The binder covered a largely hydrophobic surface on restriction endonuclease subunit S from Escherichia coli: a helix bearing aromatic and charged side chains, the loop leading into it, and a tryptophan near the N-terminus. All structures and binding effects described here were computed, and none was measured.

Target sequence: MSWPMVSIESVAKVITGKTPPKADPNCFGGNIPFITPSELTDSDYLLKPETTLTEKGLATTKLIPKNSILVCCVGSLGKMAIADLPVATNQQINSVIFDDDKIYYRFGFYALKLLKNDLKKIAPSTT

Starting minibinder, 65 residues: MKYKIHIKFKDNATQEEIDAINEFGELYGIIKNGEPVEITKKRLKKAMLNLSLFKDKLELEVEEV

Predicted structure:
């Protein structure tokens, strides 16, 4: 029996977040959670953010759907979480949105966690 | 035509990985109460795609029923 060949790029979209203009207060204070690395739990829920967006704020960025995998792109410590509701994120987060017809998002979450851990294990000490 | 997927975890599979794979199996309907169930070819294909993310941690046996 042979395994199908798969890469993350073939089964997911990756969206980098964006912070709305802080000088425009009409972008903030609405009902859309604005996620930063501080809200990532390495689990299937998000902490309550300090900041929310209005619809105007959201228009400057992209809405990330529920069940997407949020990954902090800061260093090798890359905290992760499953978005338990639709959110926007700042530029430090990459959101991995799996194709529901192909990958079950909880599998995607653990696969990304495994990939992160394997890179740590196989990263050689510098010769 | 129907199929059953039998999953055998390799020694390097962590308990977290085993739990995630079993959760998928139950939710997607390829196992029930820890036992393989009969599935269609379409469900087999999607199951194989998902399980391939853990190909280094498990072995599969696909039974044609």
């Amino acid at each position: 029996m042979s395994w199908p060949m798969v890469s993350i790029e073939s089964v997911a979209k990756v969206i980098t977040g964006k912070t709305p203009p802080k000088a425009d207060p009409n972008c903030f204070g609405g009902n859309i959670p604005f996620i930063t690395p501080s809200e990532l739990t390495d689990s299937d829920y998000l902490l309550k953010p300090e900041t929310t967006l209005t619809e105007k704020g959201l228009a400057t960025t992209k809405l990330i759907p529920k069940n997407s995998i949020l990954v902090c792109c800061v260093g090798s410590l890359g905290k992760m979480a499953i978005a338990d509701l639709p959110v926007a994120t700042n530029q430090q987060i990459n959101s991995v949105i799996f194709d529901d017809d192909k990958i079950y998002y909880r599998f995607g979450f653990y696969a990304l966690k495994l990939l992160k851990n394997d890179l740590k294990k196989i990263a050689p000490s510098t010769t | 035509m129907k199929y059953k997927i039998h999953i055998k975890f390799k020694d390097n599979a962590t308990q977290e990985e085993i739990d995630a794979i079993n959760e998928f199996g139950e939710l997607y309907g390829i196992i029930k109460n820890g036992e393989p169930v009969e599935i269609t070819k379409k469900r087999l294909k999607k199951a194989m795609l998902n399980l391939s993310l853990f190909k280094d941690k498990l072995e599969l046996e696909v039974e044609e029923v």

Each round edited the current lead, at first the starting design, and was compared with it. Edited residues belong to the binder, and the residues they touched belong to the target.

Round 1 made L53R in the binder's second helix, where Leu53 lay against Ile103, Phe107 and Ala111. Predicted binding was weaker, and no reliable pose emerged. This nonpolar patch probably could not accommodate a long, charged side chain.

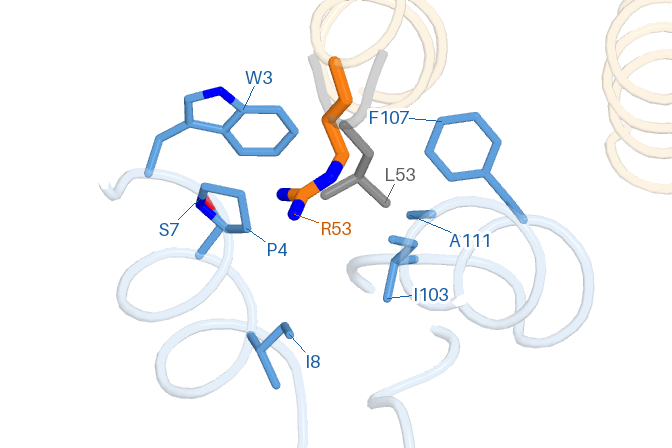
L53R near Ile103, Phe107 and Ala111, with the old side chain gray, the new one orange and target residues blue. Only one of the repeated predictions is pictured each time, with dashes for its possible hydrogen bonds; only those that persist from model to model count as bonds in the text.

Round 2 paired E16W with N50L. Glu16 touched Tyr110 and formed a salt bridge with Lys113, while Asn50 hydrogen-bonded to the backbone of Lys102 and Tyr104. The variant ranked lower and could not be placed with confidence. Leucine cannot make those hydrogen bonds, nor tryptophan the salt bridge, so either loss may have mattered.

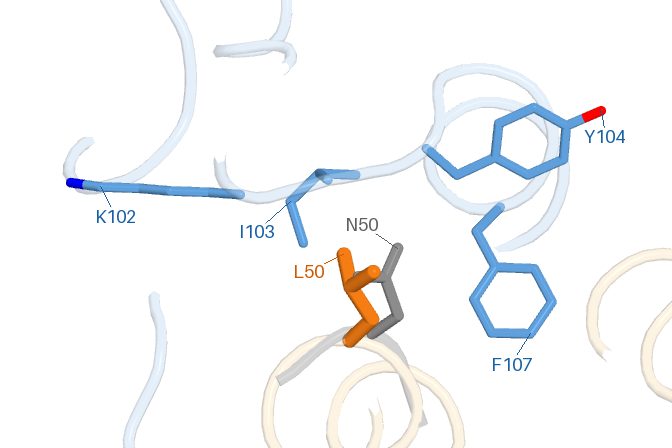
N50L overlaid on the earlier pose, with target Lys102 and Tyr104.

Round 3 tried L51A at a leucine touching both Trp3 and Phe107. The edit was predicted to be damaging and left the pose uncertain. Alanine was probably too short to span the two rings.

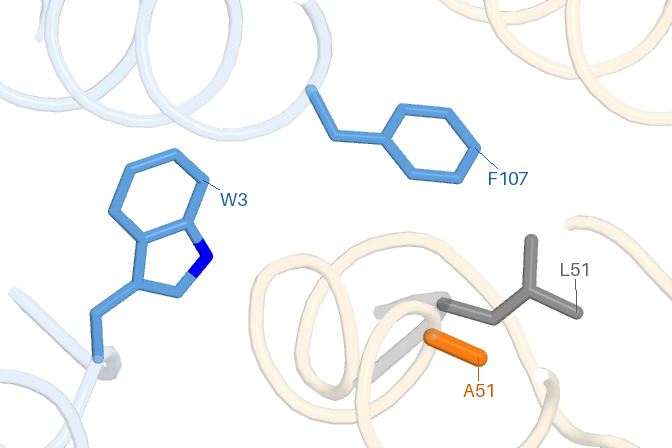
L51A with target Trp3 and Phe107.

Round 4 combined E23Y, at the salt-bridge partner of Arg106, with L53M, facing Ile103, Phe107 and Ala111. The modelled interaction got weaker, with no dependable pose. Methionine is still nonpolar, so the cause may have been its different shape or the missing charge at position 23.

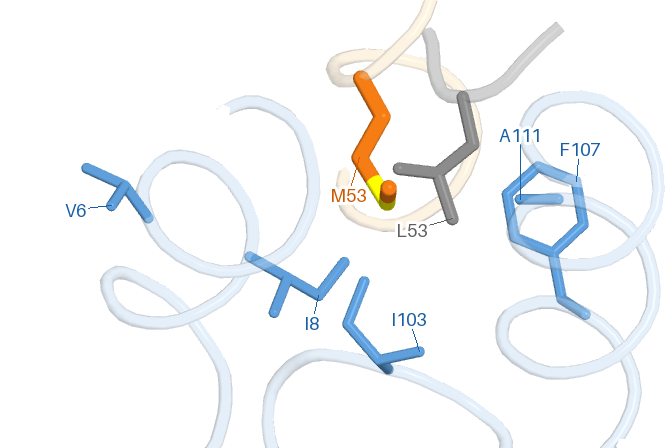
L53M with target Ile103, Phe107 and Ala111.

Round 5 made I21L in the first helix, where Ile21 rested on Phe107. The edit was predicted to be tolerated, ranking about the same, and was not kept. Leu21 touched the same ring, suggesting that either branching pattern could serve.

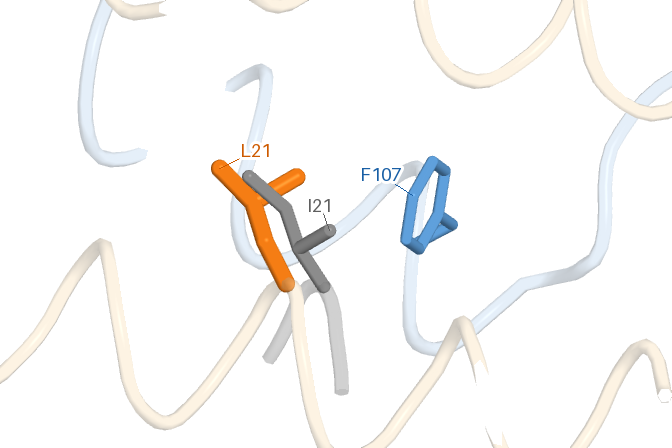
I21L with target Phe107.

Round 6 brought together E16Q and L49W. Glu16 met Tyr110 and Lys113, and Leu49 sat among Val6, Lys102 and Ile103. Predicted binding was weaker and the placement unclear. Glutamine gives up the salt bridge, and tryptophan may have crowded the target's loops, but the effects were not separated.

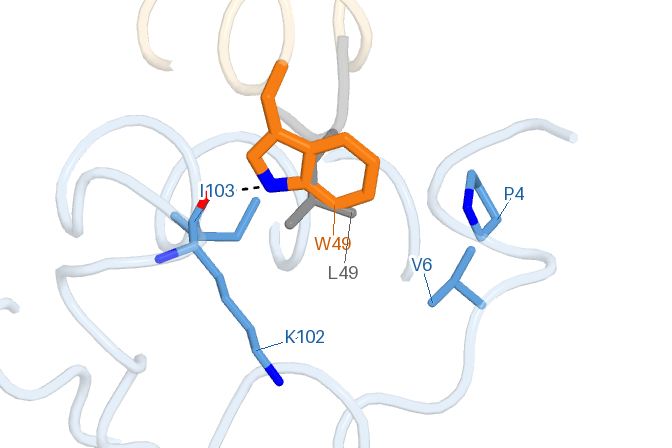
L49W with target Val6, Lys102 and Ile103.

Round 7 applied L49E and L53G to the leucines that shared Ile103 and reached Val6 and Phe107, respectively. The design ranked lower and had no convincing bound arrangement. A charge at one site and no side chain at the other probably cost hydrophobic contact, and glycine can also loosen a helix.

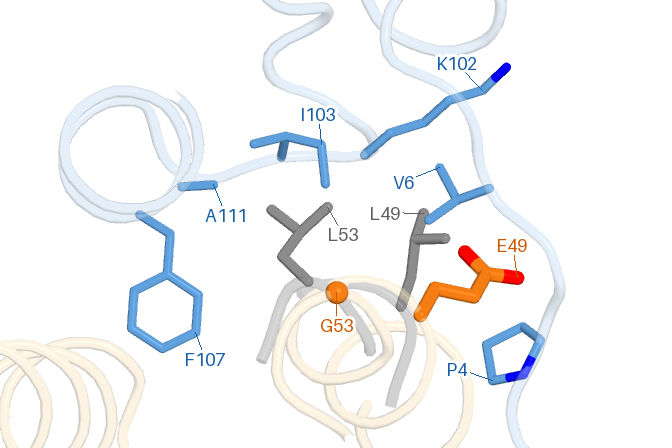
L53G and L49E overlaid on the earlier pose, with target Val6, Ile103 and Phe107.

Round 8 tested E16L and F54Y. Glu16 paired with Lys113, while Phe54 nestled among Phe107, Tyr110, Ala111 and Leu114. The pair was predicted to be damaging, and its pose was unreliable. The lost salt bridge or a hydroxyl in nonpolar surroundings could explain this.

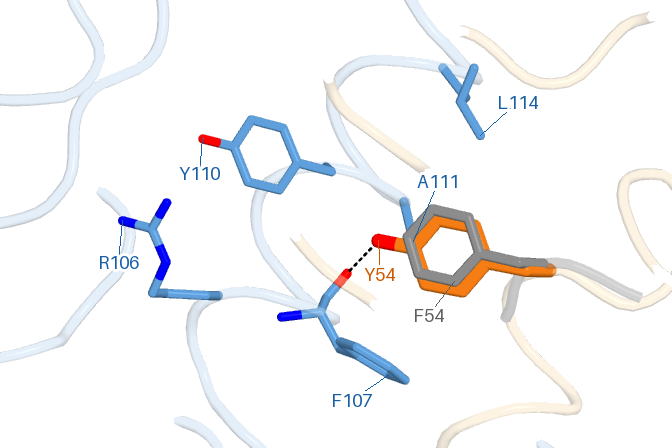
F54Y with target Phe107, Tyr110, Ala111 and Leu114.

Round 9 joined E23Y to L53E, again changing the partner of Arg106 and the leucine against Ile103, Phe107 and Ala111. The modelled interaction got weaker, with no trustworthy pose, and the starting design remained the current lead. Burying a carboxylate was probably costly, though E23Y may have contributed.

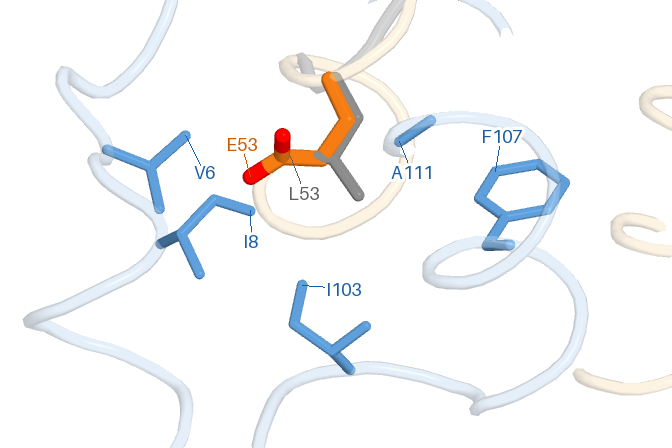
L53E overlaid on the earlier pose, with target Ile103, Phe107 and Ala111.

Round 10 made T40D and F54L. Thr40, in a loop, had no lasting contact with the target, whereas Phe54 touched Phe107, Tyr110, Ala111 and Leu114. Predicted binding was stronger, and both edits were carried forward. Asp40 also made no lasting contact, and Leu54 kept Phe107 and Tyr110, so the contacts did not explain the gain.

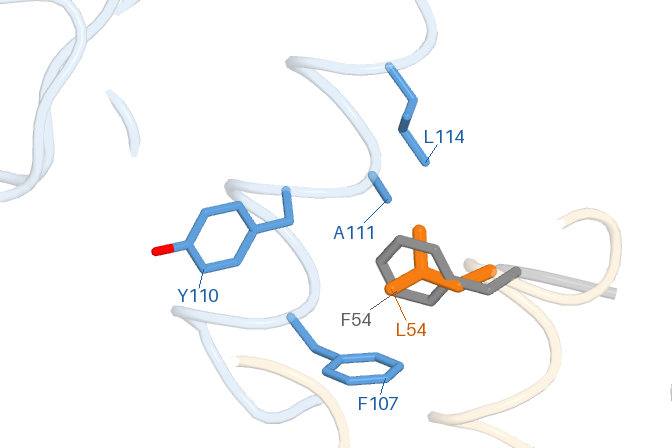
F54L with target Phe107, Tyr110, Ala111 and Leu114.

Round 11 introduced F24V in the first helix, where Phe24 leaned on Tyr104 and Phe107. The design ranked far higher and became the current lead. Val24 kept both partners and added Arg106 and Tyr110. The binder's Tyr28 reached Phe107 as its Ile21 left that ring, and its Glu23 lost polar links to Tyr104 and Arg106. Binder Lys57 also came near the like charge of target Lys121. The smaller side chain probably let the helix settle differently against the aromatic surface, outweighing these costs.

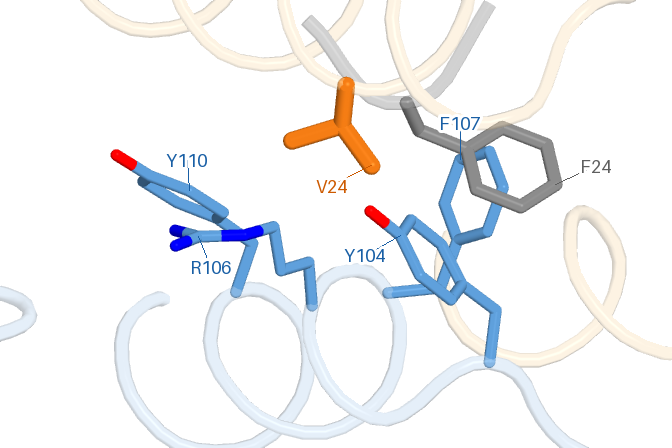
F24V with target Tyr104, Arg106, Phe107 and Tyr110, the old binder overlaid on the new pose.

Round 12 placed L58H and L60F in the second strand, where both leucines touched Trp3. Predicted binding was far weaker, and the binder could not be reliably positioned. Polar histidine may have suited the indole ring poorly, although neither edit was tested alone.

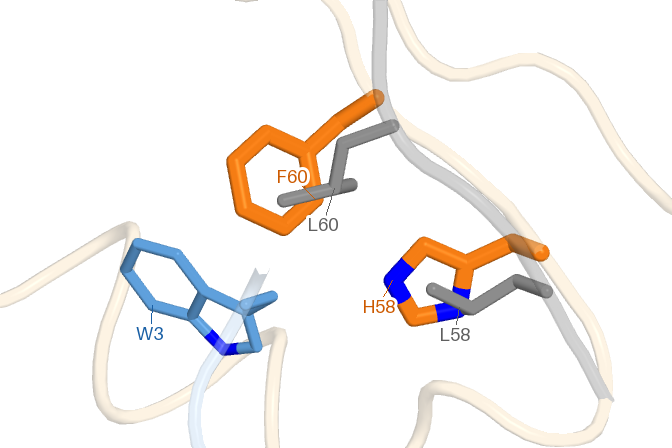
L58H and L60F with target Trp3.

Round 13 tried S52Y and L53W. Ser52 lay by Trp3 and Pro4, and Leu53 by Ile103 and Ala111. The combination was predicted to be severely damaging. Tyr52 added Val6, while Trp53 left Ile103 and touched Val6, Ser7, Ile8 and Ala111. The large rings reached further but probably fitted less well.

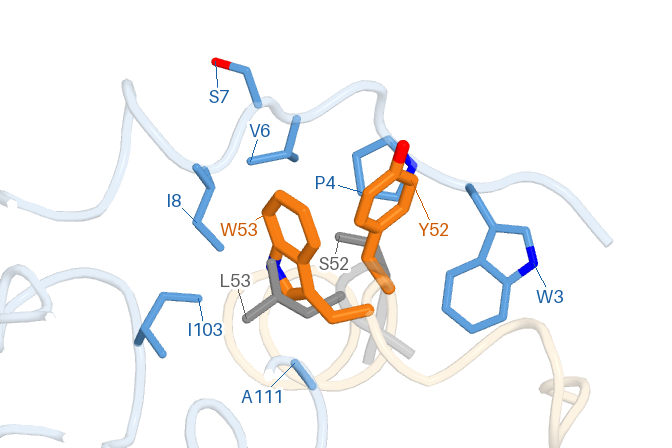
S52Y and L53W with target Trp3, Val6, Ile8 and Ala111.

Round 14 made the single edit L58R at a leucine resting on Trp3. The modelled interaction got much weaker, with no clear pose. Arginine can stack on tryptophan, but this site seemed to need a compact nonpolar side chain, consistent with round 12.

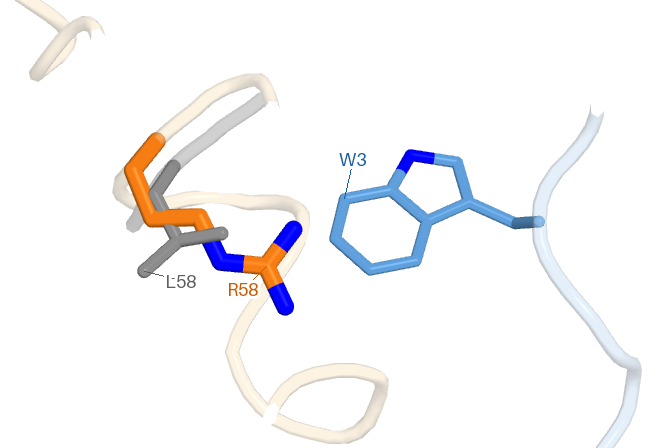
L58R overlaid on the earlier pose, with target Trp3.

Round 15 changed two neighbours of Trp3 through K55F, in a loop, and L60K. The variant ranked far lower. Phe55 touched Ser2 and Pro4 instead, and Lys60 made no stable contact. The binder's Ser52 also lost Trp3 and its Leu49 lost Val6, though its Leu53 gained Trp3. Disturbed packing around the tryptophan was the likely cause.

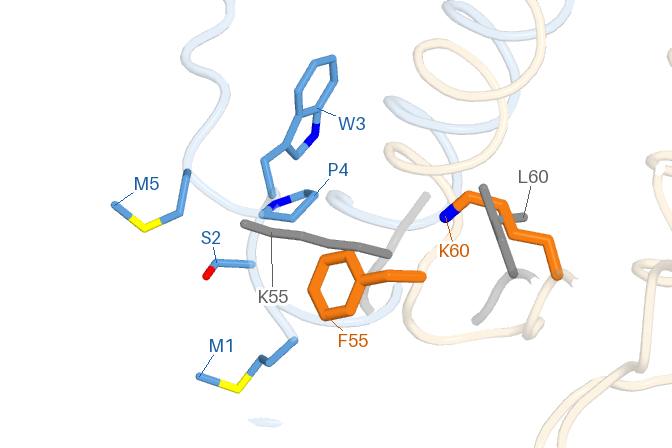
K55F and L60K with target Ser2, Trp3 and Pro4.

Round 16 combined E17L with the reversion L54F. Glu17 touched Leu114, and Leu54 by then touched Phe107, Tyr110 and Ala111. The modelled interaction got stronger, and both edits entered the current lead. Each position kept its partners, while the binder's Glu16 regained its salt bridge with Lys113, its Ile21 returned to Phe107, and its Lys57 moved clear of Lys121. Leucine plausibly suited Leu114 better than glutamate had, but the restored ring may share the credit.

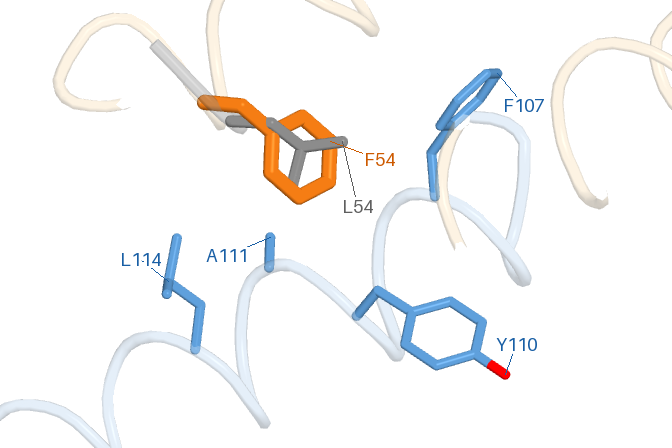
L54F with target Phe107, Tyr110 and Ala111.

Round 17 tested K57R and L60F. Lys57 touched Leu114 and formed a salt bridge with Asp118, and Leu60 lay on Trp3. Predicted binding was essentially unchanged, and neither edit was kept. Both new residues held the same contacts, probably because charge and hydrophobicity were conserved. This pointed to L58H as the likelier problem in round 12.

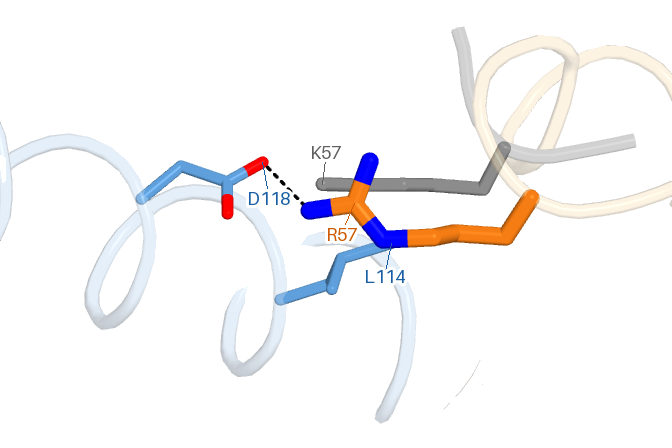
K57R with target Leu114 and Asp118.

Round 18 made Y28L and K55S. Tyr28 met Tyr104 and Phe107, and Lys55 lay along Trp3 and Met5. The design ranked much lower. Leu28 kept both partners, but Ser55 lost steady contact, and the binder's Ser52 and Leu60 came away from Trp3. Lysine's long chain may have supported this cluster, though losing the tyrosine ring could also have mattered.

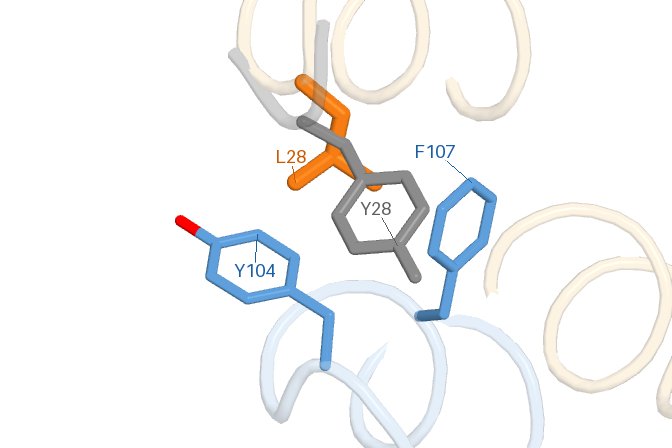
Y28L with target Tyr104 and Phe107.

The best design came from round 16 and differed from the start by E17L, F24V and T40D. It ranked far higher than the starting design, and its interface was predicted with confidence.

Final sequence: MKYKIHIKFKDNATQELIDAINEVGELYGIIKNGEPVEIDKKRLKKAMLNLSLFKDKLELEVEEV

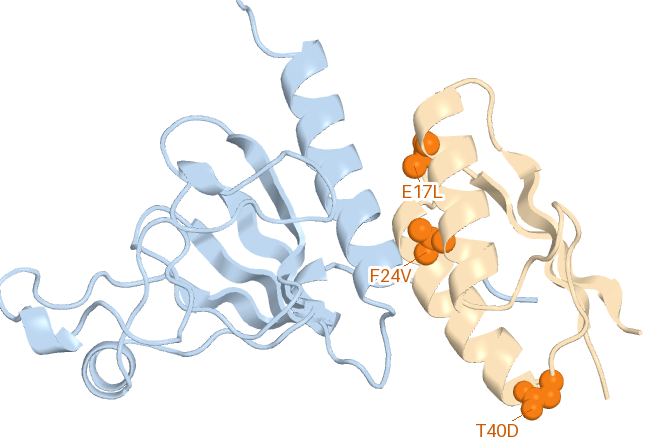
The final complex, with the target pale blue, the binder pale orange and side chains that differ from the start as orange spheres.

Overall, the predictions favored nonpolar side chains of fitting size over the target's Tyr104, Phe107, Tyr110 and Leu114. On the binder, the clearest preference was valine over phenylalanine at 24. The best design also had leucine at 17 and phenylalanine at 54, although leucine at 54 appeared in an improved design too. The second helix did best with leucines at 49, 51 and 53 and with Asn50 bonding to the target backbone. Around the target's Trp3, the predictions favored binder Leu58, leucine or phenylalanine at 60, and the long chain of Lys55. Salt bridges from binder Glu16 to Lys113 and from a basic residue at 57 to Asp118 completed the interface.

Single edits argued against arginine at binder positions 53 and 58 and against trimming 51 to alanine. Paired edits argued, less directly, against large rings at 49, 52 and 53, charges at 49 and 60, and replacing Glu16, Asn50 or Lys55.